This site on a HAD family hydrolase from Mycobacteriaceae asks a binder to solve a mixed chemical problem. Much of it lies in loops, where leucine, proline and phenylalanine side chains sit among exposed backbone groups and charged residues. A binder has to cover the nonpolar surface without leaving those polar groups stripped of water and short of partners. The effects on binding described here, like the structures behind them, are predicted by computation and have not been measured.

Target sequence: MTWTCVLFDLDGTIANSAKNITESFAATLNELGLPVPAPDALRTWVGPPPAETFRVRFGFDDAAAEHARQLYRKHYQRIGNADIRPFDEVLPALEALAQQDIPMAVATSKPEHTAVEVLGRLGLARYFVTVSGASRDETISDKASIVGEALRRLTADGVDTSNPVMVGDRLHDVLGAAEHGVPTILVDWGYGEPVEHARALVTVGSADALTETLLGR

Starting minibinder, 93 residues: MARRSGRGRGRALTPEEERERQIVREMLKRRIAQLEREIPRMTDPKERFMAKLRLQHLKYTLELANQGDYTAILDLYDGMEQWDRKEAARRRR

The binder meets the target with its second and third helices. Helix 2 lies across target residues Leu32 to Leu34 and the stretch from Val56 to His67, while helix 3 follows the target from Gly33 to Ala41. Each mutant is compared with the parent sequence, meaning the best design at that point.

## Mutant 1: Gln56→Tyr

Binder Gln56, in helix 2, rests against target Phe60 and hydrogen bonds to both the backbone and the side chain of target Asp61. With tyrosine in its place, the design ranks far worse, and the mutation is dropped. No reliable bound arrangement emerges. A plausible reason is that the large, rigid phenol cannot reproduce the hydrogen bonding of the glutamine amide.

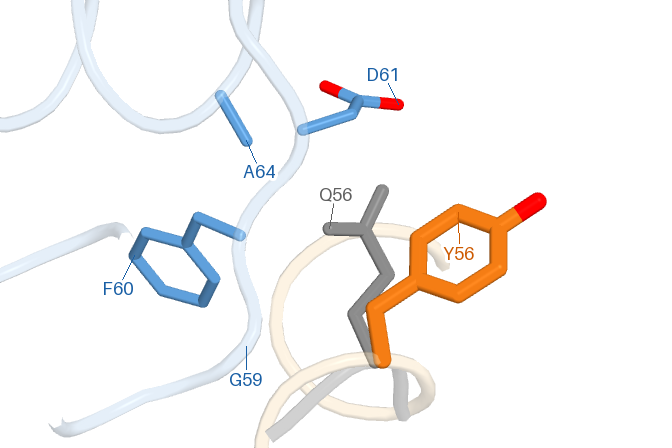
Gln56→Tyr overlaid on the parent's pose, with the old side chain in gray, the new one in orange and target Gly59, Phe60, Asp61 and Ala64 in blue. Here and below, any dashes link polar atoms that lie close in one sampled model; only those that persist from model to model count as bonds in the text.

## Mutant 2: Leu76→Met

In helix 3, binder Leu76 contacts target Pro37. Changing it to methionine is predicted to be helpful, and this mutant becomes the parent sequence. Met76 lies against target Pro35, while binder Asp75 picks up Pro37 and binder Met80 loses touch with Pro35. The longer, more flexible side chain may settle more easily along this proline-rich loop.

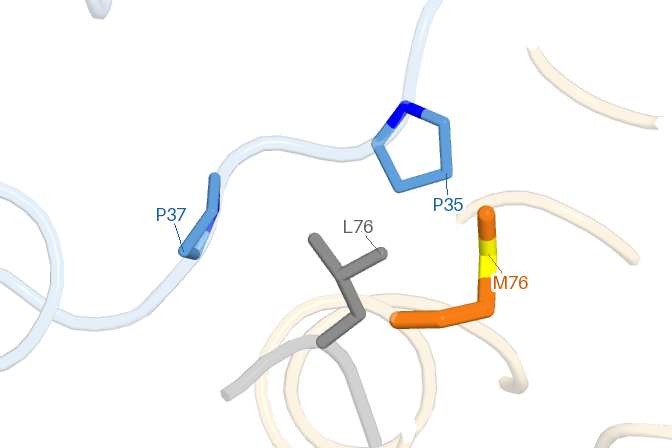
Leu76→Met beside target Pro35 and Pro37.

## Mutant 3: Leu53→Ile

In the current parent, Leu53 of binder helix 2 sits against target Phe60 and Ala64. Its isomer isoleucine ranks worse, so leucine stays. Ile53 keeps those partners and also reaches target Leu32 and His67, so the contacts alone do not explain the result. Branching next to the backbone may suit the helix less well.

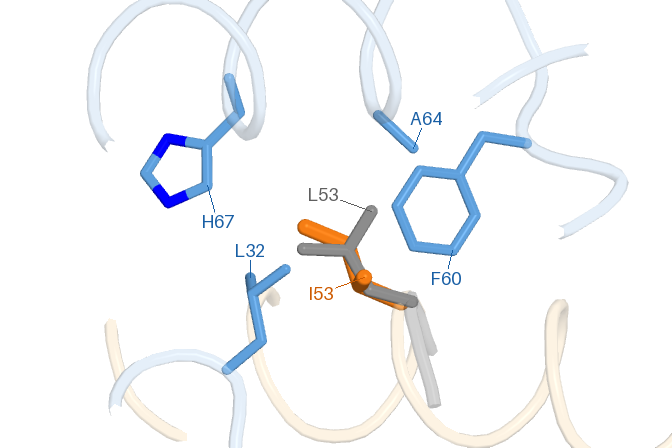
Leu53→Ile among target Leu32, Phe60, Ala64 and His67.

## Mutant 4: Trp83→Val

Binder Trp83, in helix 3, covers target Leu34 and Pro35 and hydrogen bonds to the backbone of target Gly33. Valine here is predicted to be very harmful and is not kept. The binder can no longer be placed on the target with confidence, probably because valine has neither the broad face of the indole ring nor its NH donor.

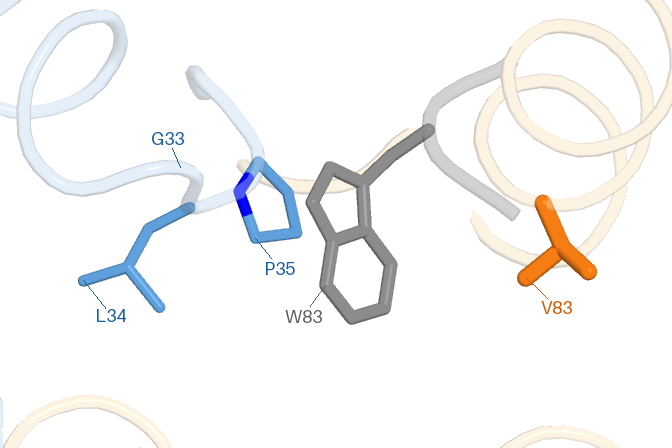
Trp83→Val superimposed on the parent's pose, with target Gly33, Leu34 and Pro35.

## Mutant 5: Arg4→Lys

Arg4 lies in a loop near the binder's N terminus and only grazes target Ala38 and Ala41. The change to lysine is predicted to be harmless, but it brings no gain and the parent sequence stands. Lys4 makes no lasting contact with the target. The mutation preserves the positive charge at a peripheral position, which likely explains the unchanged ranking.

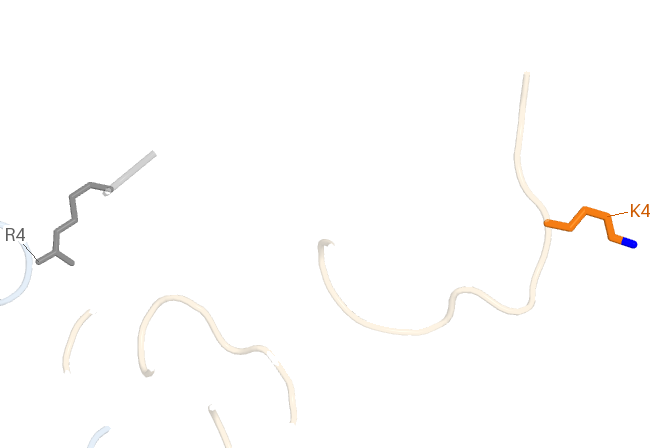
Arg4→Lys with the parent binder laid onto the mutant's pose and no target residue near enough to be drawn.

## Mutant 6: Glu87→Gln

Binder Glu87, in helix 3, makes only glancing contact with target Gly33. Replacing its carboxylate with the neutral amide of glutamine gives a mutant that ranks far worse, and glutamate is retained. The model yields no dependable complex, a result that so slight a contact does not explain. The charge may instead support the binder's own helix, which has several lysine and arginine residues nearby.

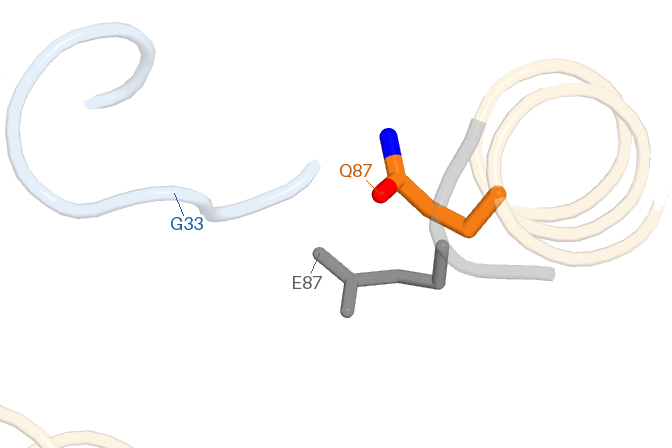
Glu87→Gln placed on the parent's pose, near target Gly33.

## Mutant 7: Met50→Ser

Met50, in binder helix 2, makes a hydrophobic contact with target Leu32. Shortening it to serine is predicted to be strongly harmful, and the parent sequence is unchanged. The mutant's position on the target is uncertain. A small hydroxyl side chain presumably cannot cover the leucine as the long, nonpolar methionine does.

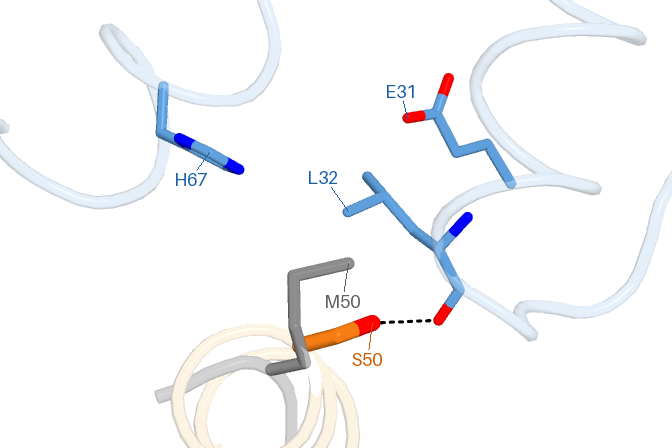
Met50→Ser with target Glu31, Leu32 and His67.

## Mutant 8: Gln56→Phe

This mutation puts phenylalanine in place of binder Gln56, which hydrogen bonds to the backbone and side chain of target Asp61. The mutant ranks far worse and is set aside. As with tyrosine, no convincing binding mode is found. A phenyl ring cannot replace those hydrogen bonds, and its bulk may add to the difficulty.

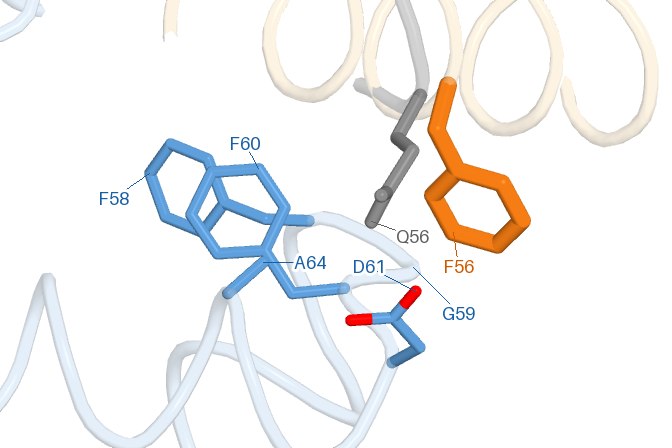
Gln56→Phe overlaid on the parent's pose, with target Phe58, Gly59, Phe60, Asp61 and Ala64.

## Mutant 9: His57→Ile

Binder His57, in helix 2, bridges the two stretches of the site, touching target Leu34 and Phe58 and hydrogen bonding to the backbone of the latter. Isoleucine is predicted to be very harmful, so histidine remains. The modelled complex is too uncertain to assign new contacts. The position seems to suit a flat ring with polar atoms, and isoleucine offers neither feature.

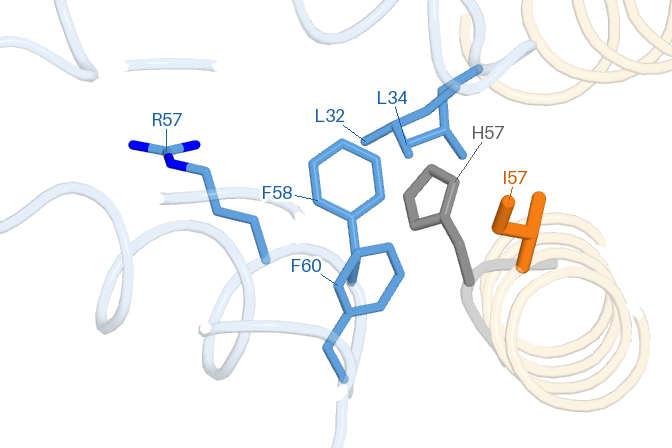
His57→Ile amid target Leu32, Leu34, Arg57, Phe58 and Phe60.

## Mutant 10: Trp83→Met

Here methionine replaces binder Trp83, whose ring lies over target Leu34 and Pro35 and bonds to the Gly33 backbone. The design ranks far worse than the parent sequence and is not carried forward. Again there is no trustworthy placement of the binder. Together with the valine mutant, this suggests that hydrophobicity alone is insufficient, although neither mutant separates the value of the ring's shape from that of its hydrogen bond.

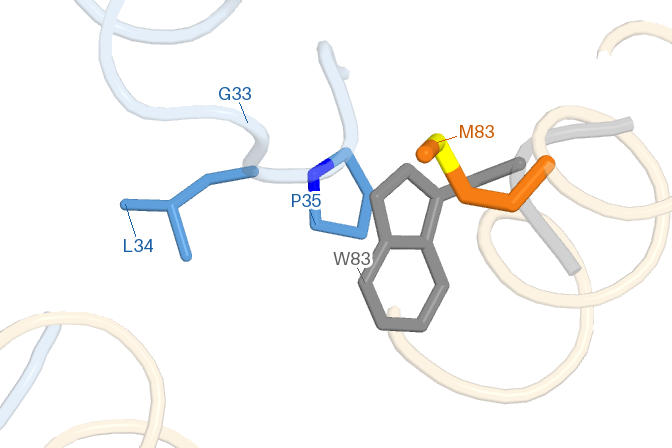
Trp83→Met next to target Gly33, Leu34 and Pro35.

## Mutant 11: Leu58→Phe

Binder Leu58, in helix 2, has no consistent contact with the target. Enlarging it to phenylalanine is predicted to be helpful, and the mutation joins Met76 in the parent sequence. The new ring reaches target Leu34 and Pro35, apparently extending the hydrophobic interface across a gap that leucine does not span. Contacts from helix 3 also shift: binder Met76 adds target Pro37, binder Met80 regains Pro35, and binder Asp75 moves from Pro37 to target Ala41.

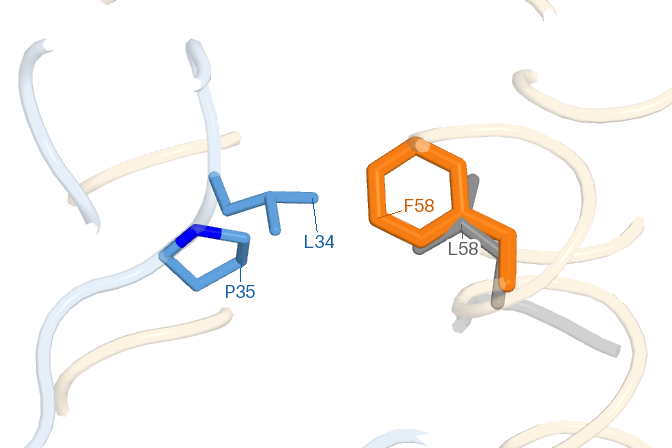
Leu58→Phe with target Leu34 and Pro35.

## Mutant 12: Phe49→Lys

At one edge of the interface, Phe49 of binder helix 2 leans against target His67. The lysine mutant ranks worse, and phenylalanine is kept. Lys49 still touches His67, but binder Leu53 loses a contact with target Leu32, and binder Gln56 loses its hydrogen bond to the target Asp61 side chain. The aromatic ring may seat this part of the helix more firmly than a flexible, charged chain does.

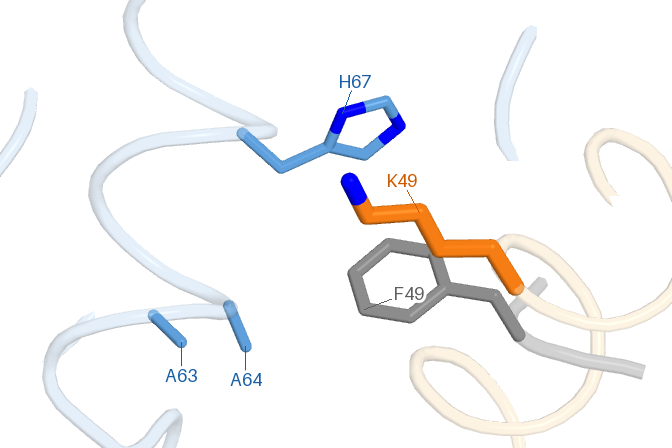
Phe49→Lys near target Ala63, Ala64 and His67.

## Mutant 13: Gln56→Leu

Leucine is close in size to binder Gln56, which in this parent still hydrogen bonds to the backbone and side chain of target Asp61. The substitution is predicted to be highly harmful and is discarded. Leu56 touches target Gly59 and Phe60, but the bonds to Asp61 are gone. Elsewhere, binder Met50 gains target Glu31, while binder Leu53 and Asp75 lose target Leu32 and Ala41, respectively. Since tyrosine, phenylalanine and leucine all fare badly, loss of the amide is a likelier common cause than bulk.

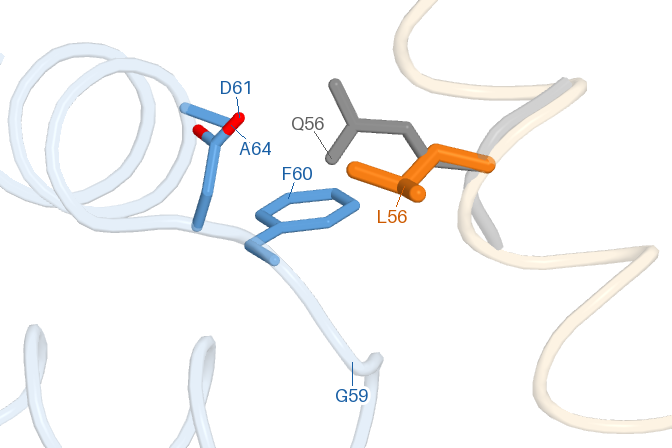
Gln56→Leu with target Gly59, Phe60, Asp61 and Ala64.

## Mutant 14: Tyr60→Phe

Binder Tyr60, in helix 2, lies along target Arg57, Phe58 and Gly59 and hydrogen bonds to the backbone of target Val56. Removing its hydroxyl by mutation to phenylalanine is predicted to be harmless: the ranking is about the same, and the parent keeps tyrosine. The ring holds its nonbonded contacts and gives up the hydrogen bond, which therefore appears to contribute little.

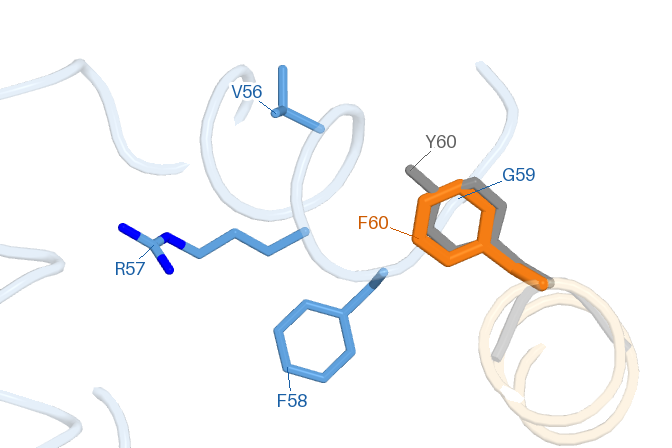
Tyr60→Phe alongside target Val56, Arg57, Phe58 and Gly59.

## Mutant 15: Tyr60→Lys

Lysine at the same binder position removes both the hydroxyl that bonds to target Val56 and the ring that contacts target Arg57, Phe58 and Gly59. This mutant ranks better and becomes the parent sequence. Lys60 stays against target Phe58 and Gly59, while target Arg57 now forms a salt bridge with binder Asp75. Removing the ring may free the arginine for this pairing, which would fit the lack of change with phenylalanine.

Other contacts adjust as well. Binder His57 now uses its own backbone to hydrogen bond to the backbone of target Phe58, binder Asp75 trades target Ala41 for Pro37, and binder Met76 releases Pro37. The benefit of the lysine may thus be largely indirect.

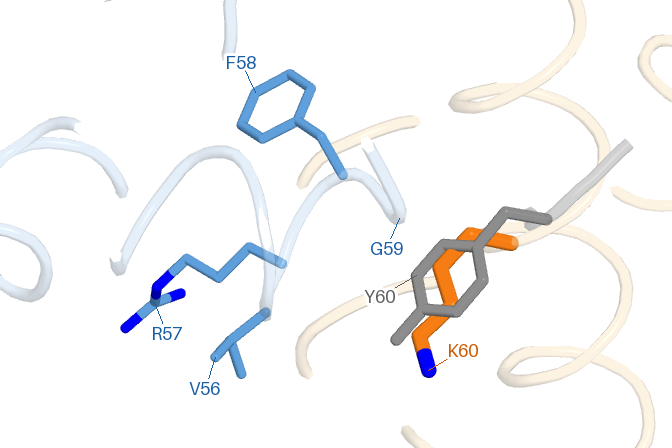
Tyr60→Lys alongside target Val56, Arg57, Phe58 and Gly59.

## The resulting design

The best design overall carries Leu76→Met, Leu58→Phe and Tyr60→Lys. It ranks far better than the starting sequence, and its interface is predicted with confidence.

Final sequence: MARRSGRGRGRALTPEEERERQIVREMLKRRIAQLEREIPRMTDPKERFMAKLRLQHFKKTLELANQGDYTAILDMYDGMEQWDRKEAARRRR

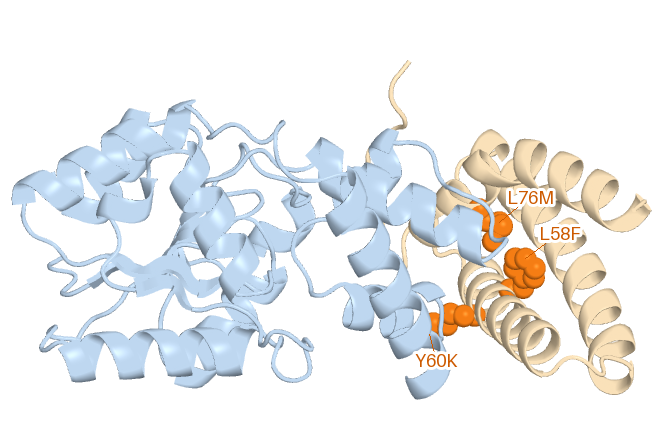
The whole final complex, with the target in pale blue, the binder in pale orange and the changed side chains Phe58, Lys60 and Met76 as orange spheres.

## What this target wants from a binder

The predictions favor an interface built on side chains that combine close fit with hydrogen bonding to the target's loops. On the binder, these are an amide at position 56 for target Asp61, histidine at 57 between target Leu34 and Phe58, and tryptophan at 83 over target Gly33 to Pro35.

Around them, the predictions favor nonpolar side chains of suitable reach and shape: binder Met50 on target Leu32, Leu53 on target Phe60 and Ala64, Phe49 on target His67, and binder Phe58 and Met76 near target Pro35. At binder position 60, lysine is preferred to either aromatic residue, possibly because it leaves target Arg57 available to binder Asp75.

The changes to avoid, by the same predictions, are aromatic or aliphatic replacements for binder Gln56, loss of the rings at 57 and 83, and a small polar residue at 50. Isoleucine at 53 and lysine at 49 carry smaller but clear penalties. Binder Glu87 is also best left charged, even though it scarcely meets the target.